The target was GrlR, a negative regulator of type III secretion from Burkholderiales: MKDGIYHVRFSSSMGSAGEGLVVIKEGMVNGGDAGYLYIGQLSHTAEALTGNLKIKRWKHGHTSVFGPLDSFDLKLSGPKSEGNSFSVSGGMIDHPGVSIKIAGDFLANAA

The starting binder was a nanobody of 113 residues: EVQLVESGGGVVQPGGSLRLSCVASRIISRLYLMAWYRQTPGNQRDWLATILLNGKSNYADSVKGRFTVSRDNAKNTVYLQMNSLRPEDTALYYCRDYDKNYWGQGTLVTVSS

Co-folded model of the target and the binder:
Amino acid sequence: MKDGIYHVRFSSSMGSAGEGLVVIKEGMVNGGDAGYLYIGQLSHTAEALTGNLKIKRWKHGHTSVFGPLDSFDLKLSGPKSEGNSFSVSGGMIDHPGVSIKIAGDFLANAA
Amino acid sequence: EVQLVESGGGVVQPGGSLRLSCVASRIISRLYLMAWYRQTPGNQRDWLATILLNGKSNYADSVKGRFTVSRDNAKNTVYLQMNSLRPEDTALYYCRDYDKNYWGQGTLVTVSS
């Protein structure tokens, strides 16, 4: 996966959608949107792209794709990415019945 | 803090129906993302259904089509309608608040042949 700034778009099993920006560097993911921070990792294993992200509210008055939760953790997986895009899906750790799909597209190199 | 209280459990014959309720303290929390679980002795709690504040819901395959989760936001209450009950549905039923990770004490459902 190429290091850089990515536009991420996501939707939940509950029908909500959202978007944000992340910086990916050596598998480390840091970013957010107008209401939430995204912090974690997304890296290749033998046959897959996998990772965990912590999602934390930083500004009140916004909702996540799962509602106005203060924080939650995601476990994600998808096919390996060699190009300028990635696609992963998963759900909240220890909280079944909700799922998320995330698509990322490269925008720019980071500083 | 949120206190969750389940009720509506009891003894029912196979093929019967029960409606469970989960009432939350109205002062402490909004029920943004709620779930129903059940547990048999010696096993972990099994997820059954999840419901969002706006009423959208999702179900485990084992209960889909037989169980329906719903909510009454004015009463801070989430319901589980259980139809076509089977002996394997015998369990202690819990509600859970995903936001604060609170659990209720449970209500017992016994389906006896």

The site consisted mainly of target loops: one carrying M14, one running through P68, L69 and D70, and one containing D94, H95, P96 and G97. Numbering is sequential along each chain and follows no antibody scheme. All structures and outcomes here were predictions, without experimental support.

In the starting model, the binder's Y32 in CDR1 rested on target P68. From CDR2, T50, L52 and K56 gathered around target M14, while T50, N58 and framework residue W47 hydrogen-bonded to the target backbone at P96 or G97. From CDR3, R96 and Y98 engaged the target from D94 to P96, D99 lay against target L69, and K100 formed a salt bridge with target D70. Each trial was made on the best design so far, called the baseline.

## Trial 1

With N58L + Y98H, predicted binding deteriorated sharply relative to the starting design. Binder N58 had hydrogen-bonded to the backbone of target G97, while binder Y98 had covered target H95 and P96 and bonded to the proline's backbone. Leucine has no hydrogen-bonding side chain and histidine is shorter than tyrosine, so either could have been responsible. The variant had no reliable pose and was dropped.

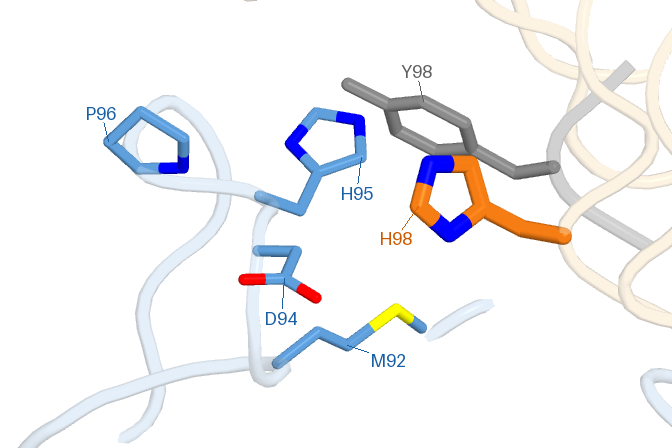
Binder mutation Y98H near target M92, D94, H95 and P96, with the old side chain gray, the new one orange and target residues blue. Here and below, any dashes link polar atoms that lie close in one sampled model; some don't hold up in repeat predictions, and the text doesn't count them.

## Trial 2

In the presence of Y32W + Y98Q, modelled binding appeared greatly diminished. The ring over target P68 was enlarged, and the ring against target H95 and P96 gave way to a flexible amide. Lost aromatic packing was a plausible cause, though the new contacts could not be established. Neither mutation was kept.

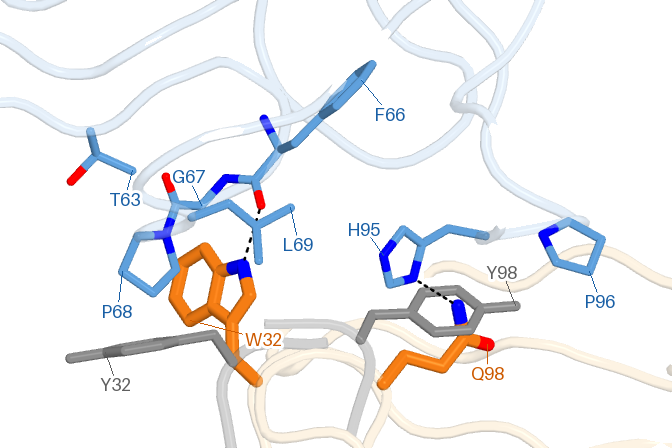
Binder mutations Y32W + Y98Q, with target residues including P68, H95 and P96.

## Trial 3

Y32F + D99F brought a predicted loss of affinity. Binder F32 still met target P68, and F99 touched target P68 as well as L69, but the salt bridge from binder K100 to target D70 disappeared. Wider nonpolar contact was evidently not enough, and the contacts did not reveal which mutation was costly. The starting design remained the baseline.

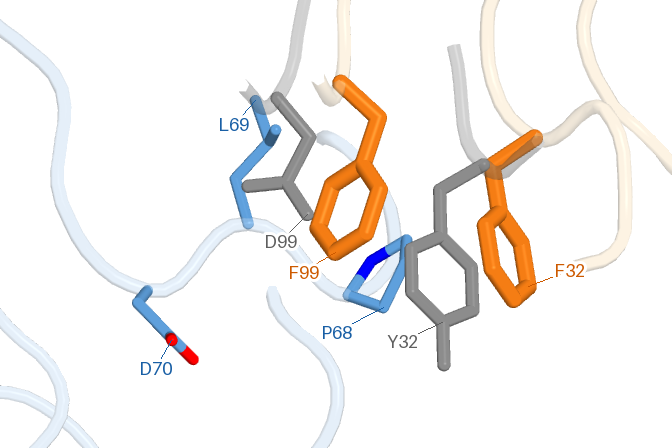
Binder mutations Y32F + D99F beside target P68, L69 and D70.

## Trial 4

When L52F + K56I was modelled, the complex was strongly destabilized. Both original binder residues had leaned on target M14. A methionine generally suits nonpolar neighbours, but a rigid ring and a branched isoleucine may have been the wrong shapes to surround it. No dependable pose emerged, and the baseline stood.

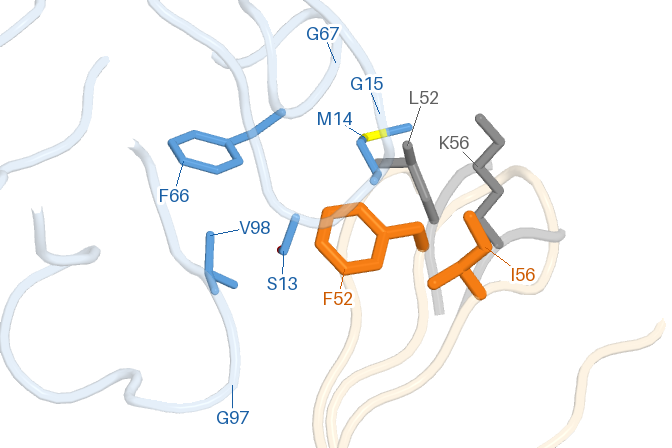
Binder mutations L52F + K56I, with target residues including S13, M14 and G15.

## Trial 5

With L52A + D99L, predicted binding improved over the baseline. The smaller A52 still touched target M14, and its binder neighbours joined in: L33 packed on that methionine and N54 hydrogen-bonded to its backbone. Binder L99 covered target P68 and L69, a nonpolar patch that should suit leucine better than aspartate.

The salt bridge from binder K100 to target D70 was lost again, so it appeared dispensable. The benefit could not be assigned to either mutation alone, and both entered the new baseline.

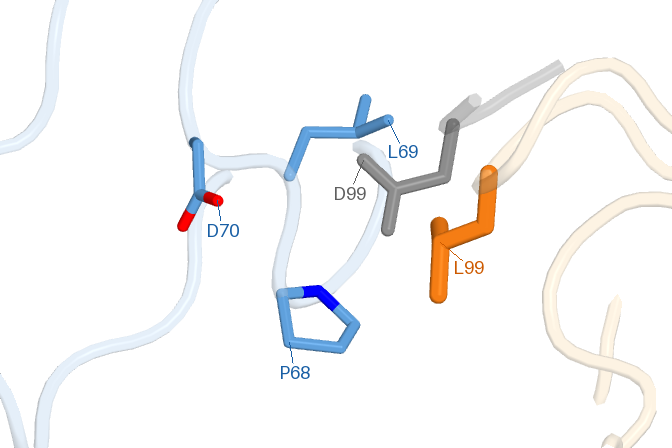
Binder mutation D99L beside target P68, L69 and D70.

## Trial 6

With Y32M + R96F present, computed binding appeared much weaker. Binder R96 had hydrogen-bonded to target H95 and the backbone of D94, which a phenylalanine side chain cannot do. Methionine also replaced the ring on target P68. The variant could not be placed with confidence and was set aside.

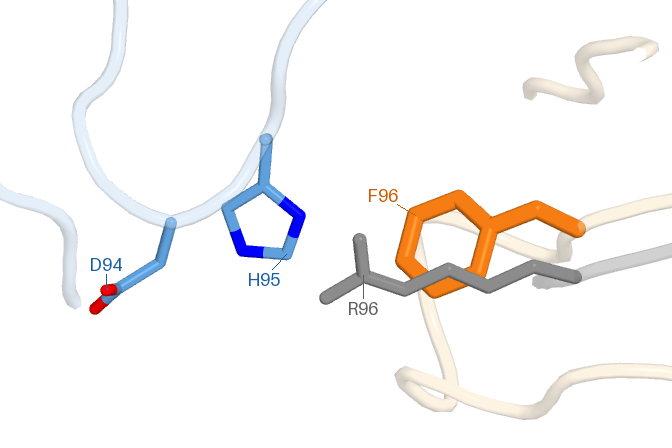
Binder mutation R96F beside target D94 and H95.

## Trial 7

T50Q + L99F was marked by a large predicted loss of affinity. Binder T50 had fitted against target M14 and G97 while bonding to the P96 backbone, and binder L99 had covered target P68 and L69. The larger replacements may have disturbed either fit, but no trustworthy pose was available to show it. Both were discarded.

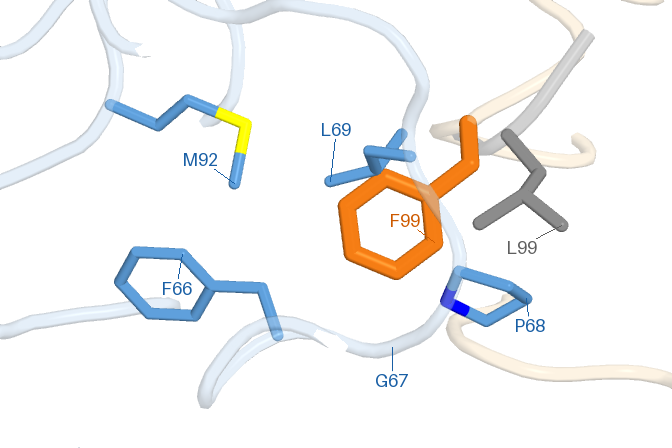
Binder mutation L99F, laid onto the earlier design's pose, with target residues including P68 and L69.

## Trial 8

Modelling Y32F + R96Q gave a severely destabilized complex. The mutation facing target P68 removed only a hydroxyl, whereas glutamine gave up the length and charge with which binder R96 had approached target D94 and H95. Polarity alone therefore seemed insufficient at position 96, although the pose was too uncertain to inspect. The baseline was retained.

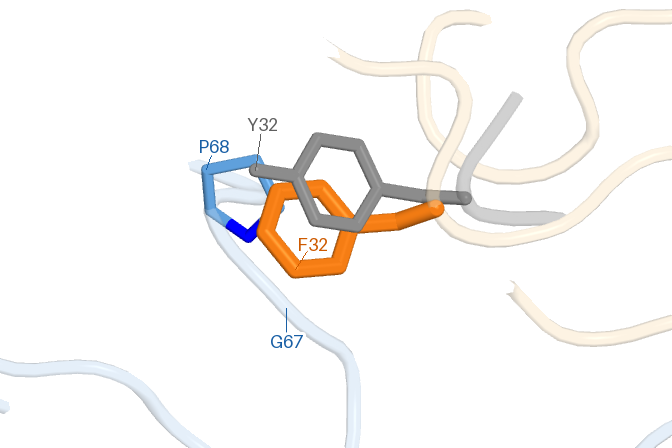
Binder mutation Y32F beside target G67 and P68.

## Trial 9

For L33A + T50S, predicted binding fell far below the baseline. Binder L33 had nestled against target M14, F66 and V98, and binder T50 against target M14 and G97. Serine retained a hydroxyl that might bond to the target P96 backbone, but both mutations removed carbon and probably thinned the packing. The variant found no clear pose and was not pursued.

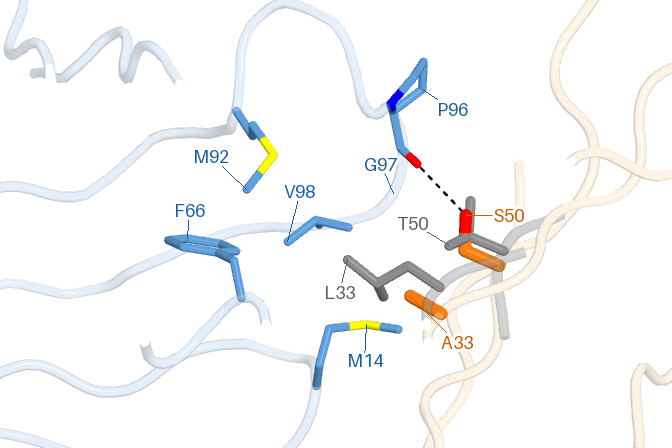
Binder mutations L33A + T50S, with target residues including M14, F66, G97 and V98.

## Trial 10

In the presence of Y32F + Y98W, modelled binding appeared sharply reduced. In the baseline, binder Y32 had met target P68, and binder Y98 had touched target H95 and V98 while bonding to the P96 backbone. Tryptophan, like histidine and glutamine before it, came with an unresolved pose. This suggested a need for tyrosine's shape and hydroxyl, though each test included a second mutation. The baseline stood.

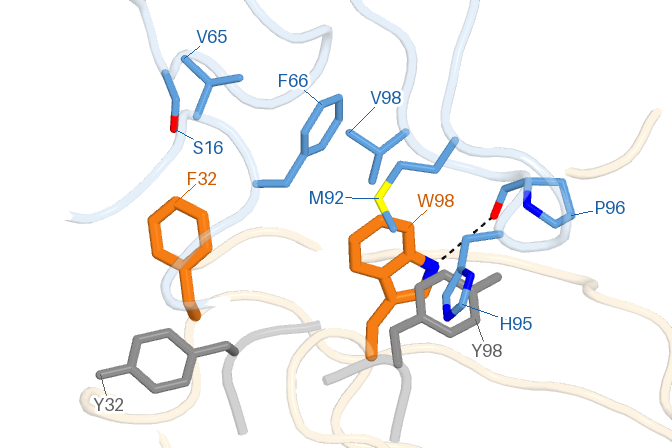
Binder mutations Y32F + Y98W, with target residues including F66, H95, P96 and V98.

## Trial 11

The prediction for Y32M + N54G pointed to lower affinity. Binder M32 maintained contact with target P68, but G54 lost the hydrogen bond to the target M14 backbone, and binder R96 lost its bond to target H95. These losses could explain the decline, and the pair was dropped. Because a pose survived with Y32M, R96F became the likelier cause of the collapse in trial 6.

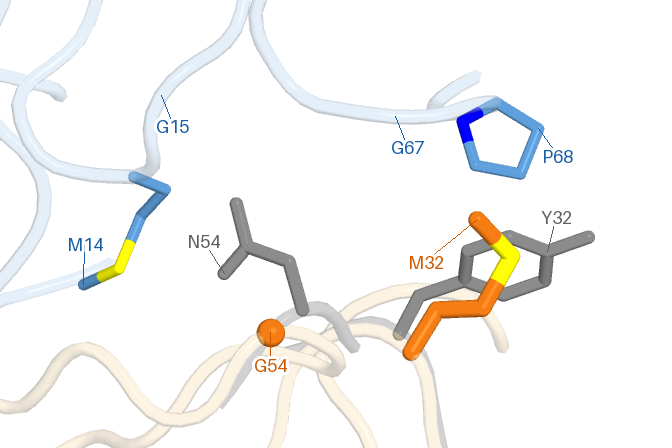
Binder mutations Y32M + N54G near target M14, G15, G67 and P68.

## Trial 12

When A52K + R96Y was modelled, the complex was greatly destabilized. A long, charged lysine replaced the alanine beside nonpolar target M14. Tyrosine, despite its hydroxyl, was unlikely to reproduce arginine's hydrogen bonds to target D94 and H95. With no credible pose, these explanations could not be separated, and neither mutation was kept.

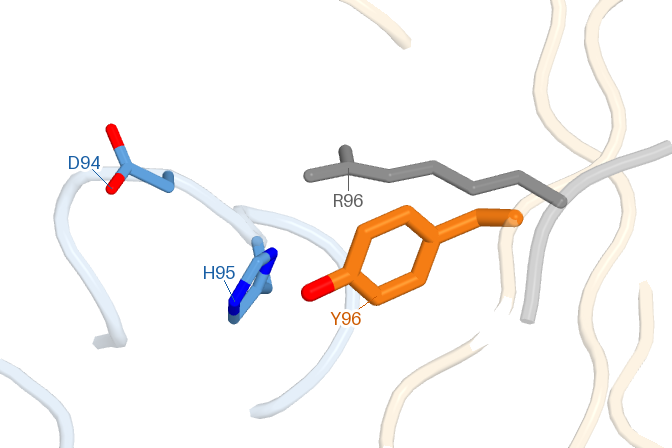
Binder mutation R96Y beside target D94 and H95.

## Trial 13

With L33Y + R96L, predicted binding deteriorated steeply. Tyrosine may have crowded the space that binder L33 occupied among target M14, F66 and V98, while leucine at 96 offered no side-chain donor for target D94 or H95. As with every other replacement of this arginine, the binder's placement became uncertain. The baseline was unchanged.

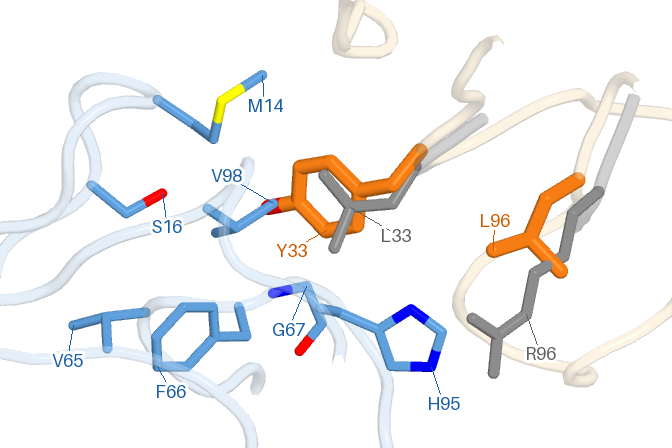
Binder mutations L33Y + R96L, with target residues including M14, F66, H95 and V98.

## Trial 14

With Y32W + N58D present, computed binding appeared essentially unaffected. Binder W32 spread from target P68 onto T63 and G67, and D58 stayed against target G97. Possibly offsetting the wider contact, binder L33 left target M14 and binder W47 lost its bond to the target P96 backbone. The pair was not adopted, but the tolerance of tryptophan here pointed to Y98Q as the main problem in trial 2.

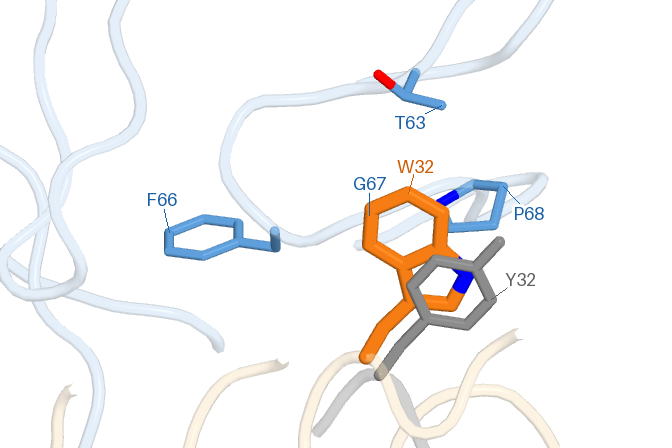
Binder mutation Y32W beside target T63, F66, G67 and P68.

## Trial 15

T50L + K56F brought a predicted gain in affinity. Binder position 50 gave up target M14 and its hydrogen bond to target P96, with leucine now lying on target G97 and V98. Binder F56 covered target S13 as well as M14, and aromatic rings are common partners for methionine.

Elsewhere, binder L33 lost contact with target V98, binder A52 left target M14, and binder W47 lost its bond to target P96. Better nonpolar fit presumably outweighed these losses. The two mutations were carried forward together as the new baseline.

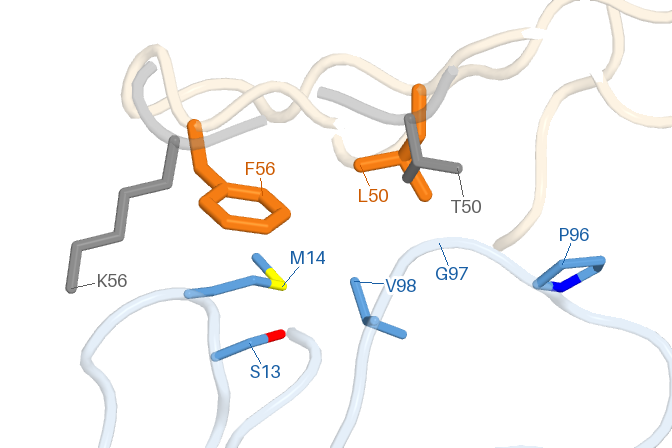
Binder mutations T50L + K56F near target S13, M14, P96, G97 and V98.

## Trial 16

Modelling M34I + N58S left the complex about as stable as before. Binder position 34 made no lasting contact with the target as either residue. Binder S58 preserved the hydrogen bond to the target G97 backbone and also packed there, so serine seemed an adequate substitute for asparagine. The baseline was retained.

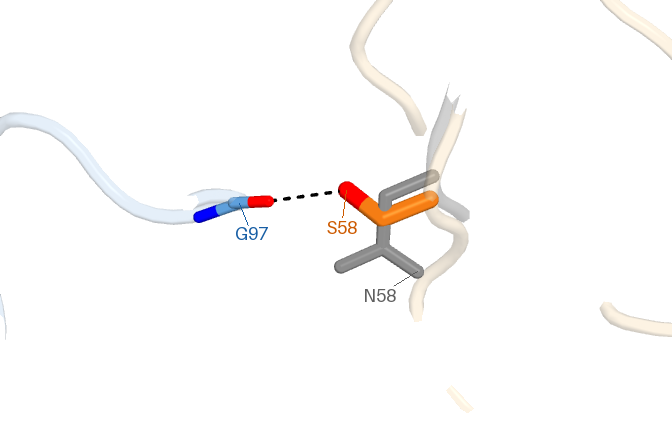
Binder mutation N58S beside target G97.

## Trial 17

With L53Y + N58S, predicted binding stayed near the baseline level. Binder L53 had made no consistent contact, whereas Y53 reached target M14. Binder L33 gained contact with target F66, and binder S58 again bonded to the target G97 backbone. The contacts did not explain why the added packing brought no benefit, and the pair was not kept.

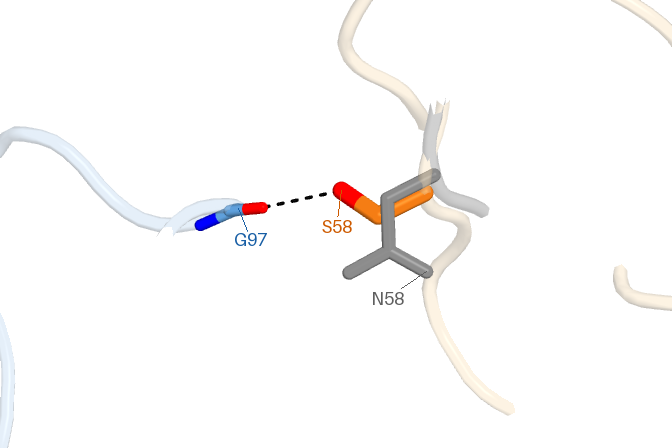
Binder mutation N58S, shown with target G97.

## The resulting design

The best design came from trial 15 and carried T50L + L52A + K56F + D99L. It was predicted to bind far better than the starting nanobody, with moderate confidence in the modelled interface.

Its sequence was: EVQLVESGGGVVQPGGSLRLSCVASRIISRLYLMAWYRQTPGNQRDWLALIALNGFSNYADSVKGRFTVSRDNAKNTVYLQMNSLRPEDTALYYCRDYLKNYWGQGTLVTVSS

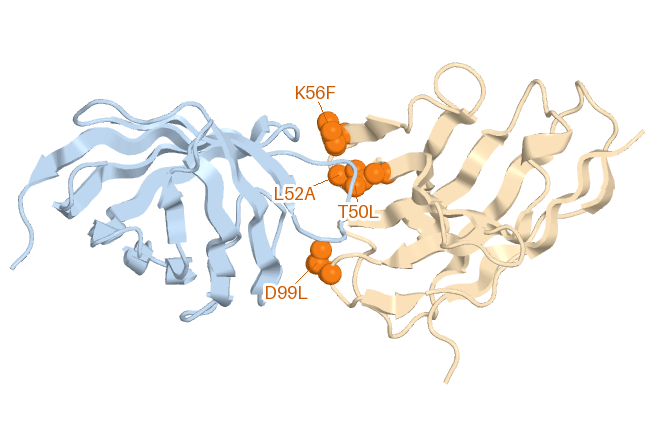
The whole final complex, with the target pale blue, the binder pale orange and the side chains that differ from the start as orange spheres.

The predictions favored a binder with specific hydrogen-bonding anchors in CDR3: R96 directed at target D94 and H95, and Y98 against target H95 and P96. In CDR2, they favored small polar side chains facing the target backbone, with N54 at target M14 and asparagine or serine at binder position 58 for target G97.

Around these anchors, they favored nonpolar side chains of suitable size. These were binder L99 on target P68 and L69, binder L50 on target G97 and V98, and binder L33 and F56 around target M14, with a small alanine nearby at 52. Binder position 32 suited tyrosine, or possibly tryptophan, over target G67 and P68.

Because mutations always came in pairs, each positional preference remained an inference. The clearest thing to avoid was replacing binder R96 or Y98, which always accompanied a large predicted loss. Variants that resized binder L33, put phenylalanine or lysine at 52, glutamine or serine at 50, or phenylalanine at 99 also fared poorly. The predictions favored closely fitted nonpolar packing around intact anchors, and extra bulk alone did not reliably help.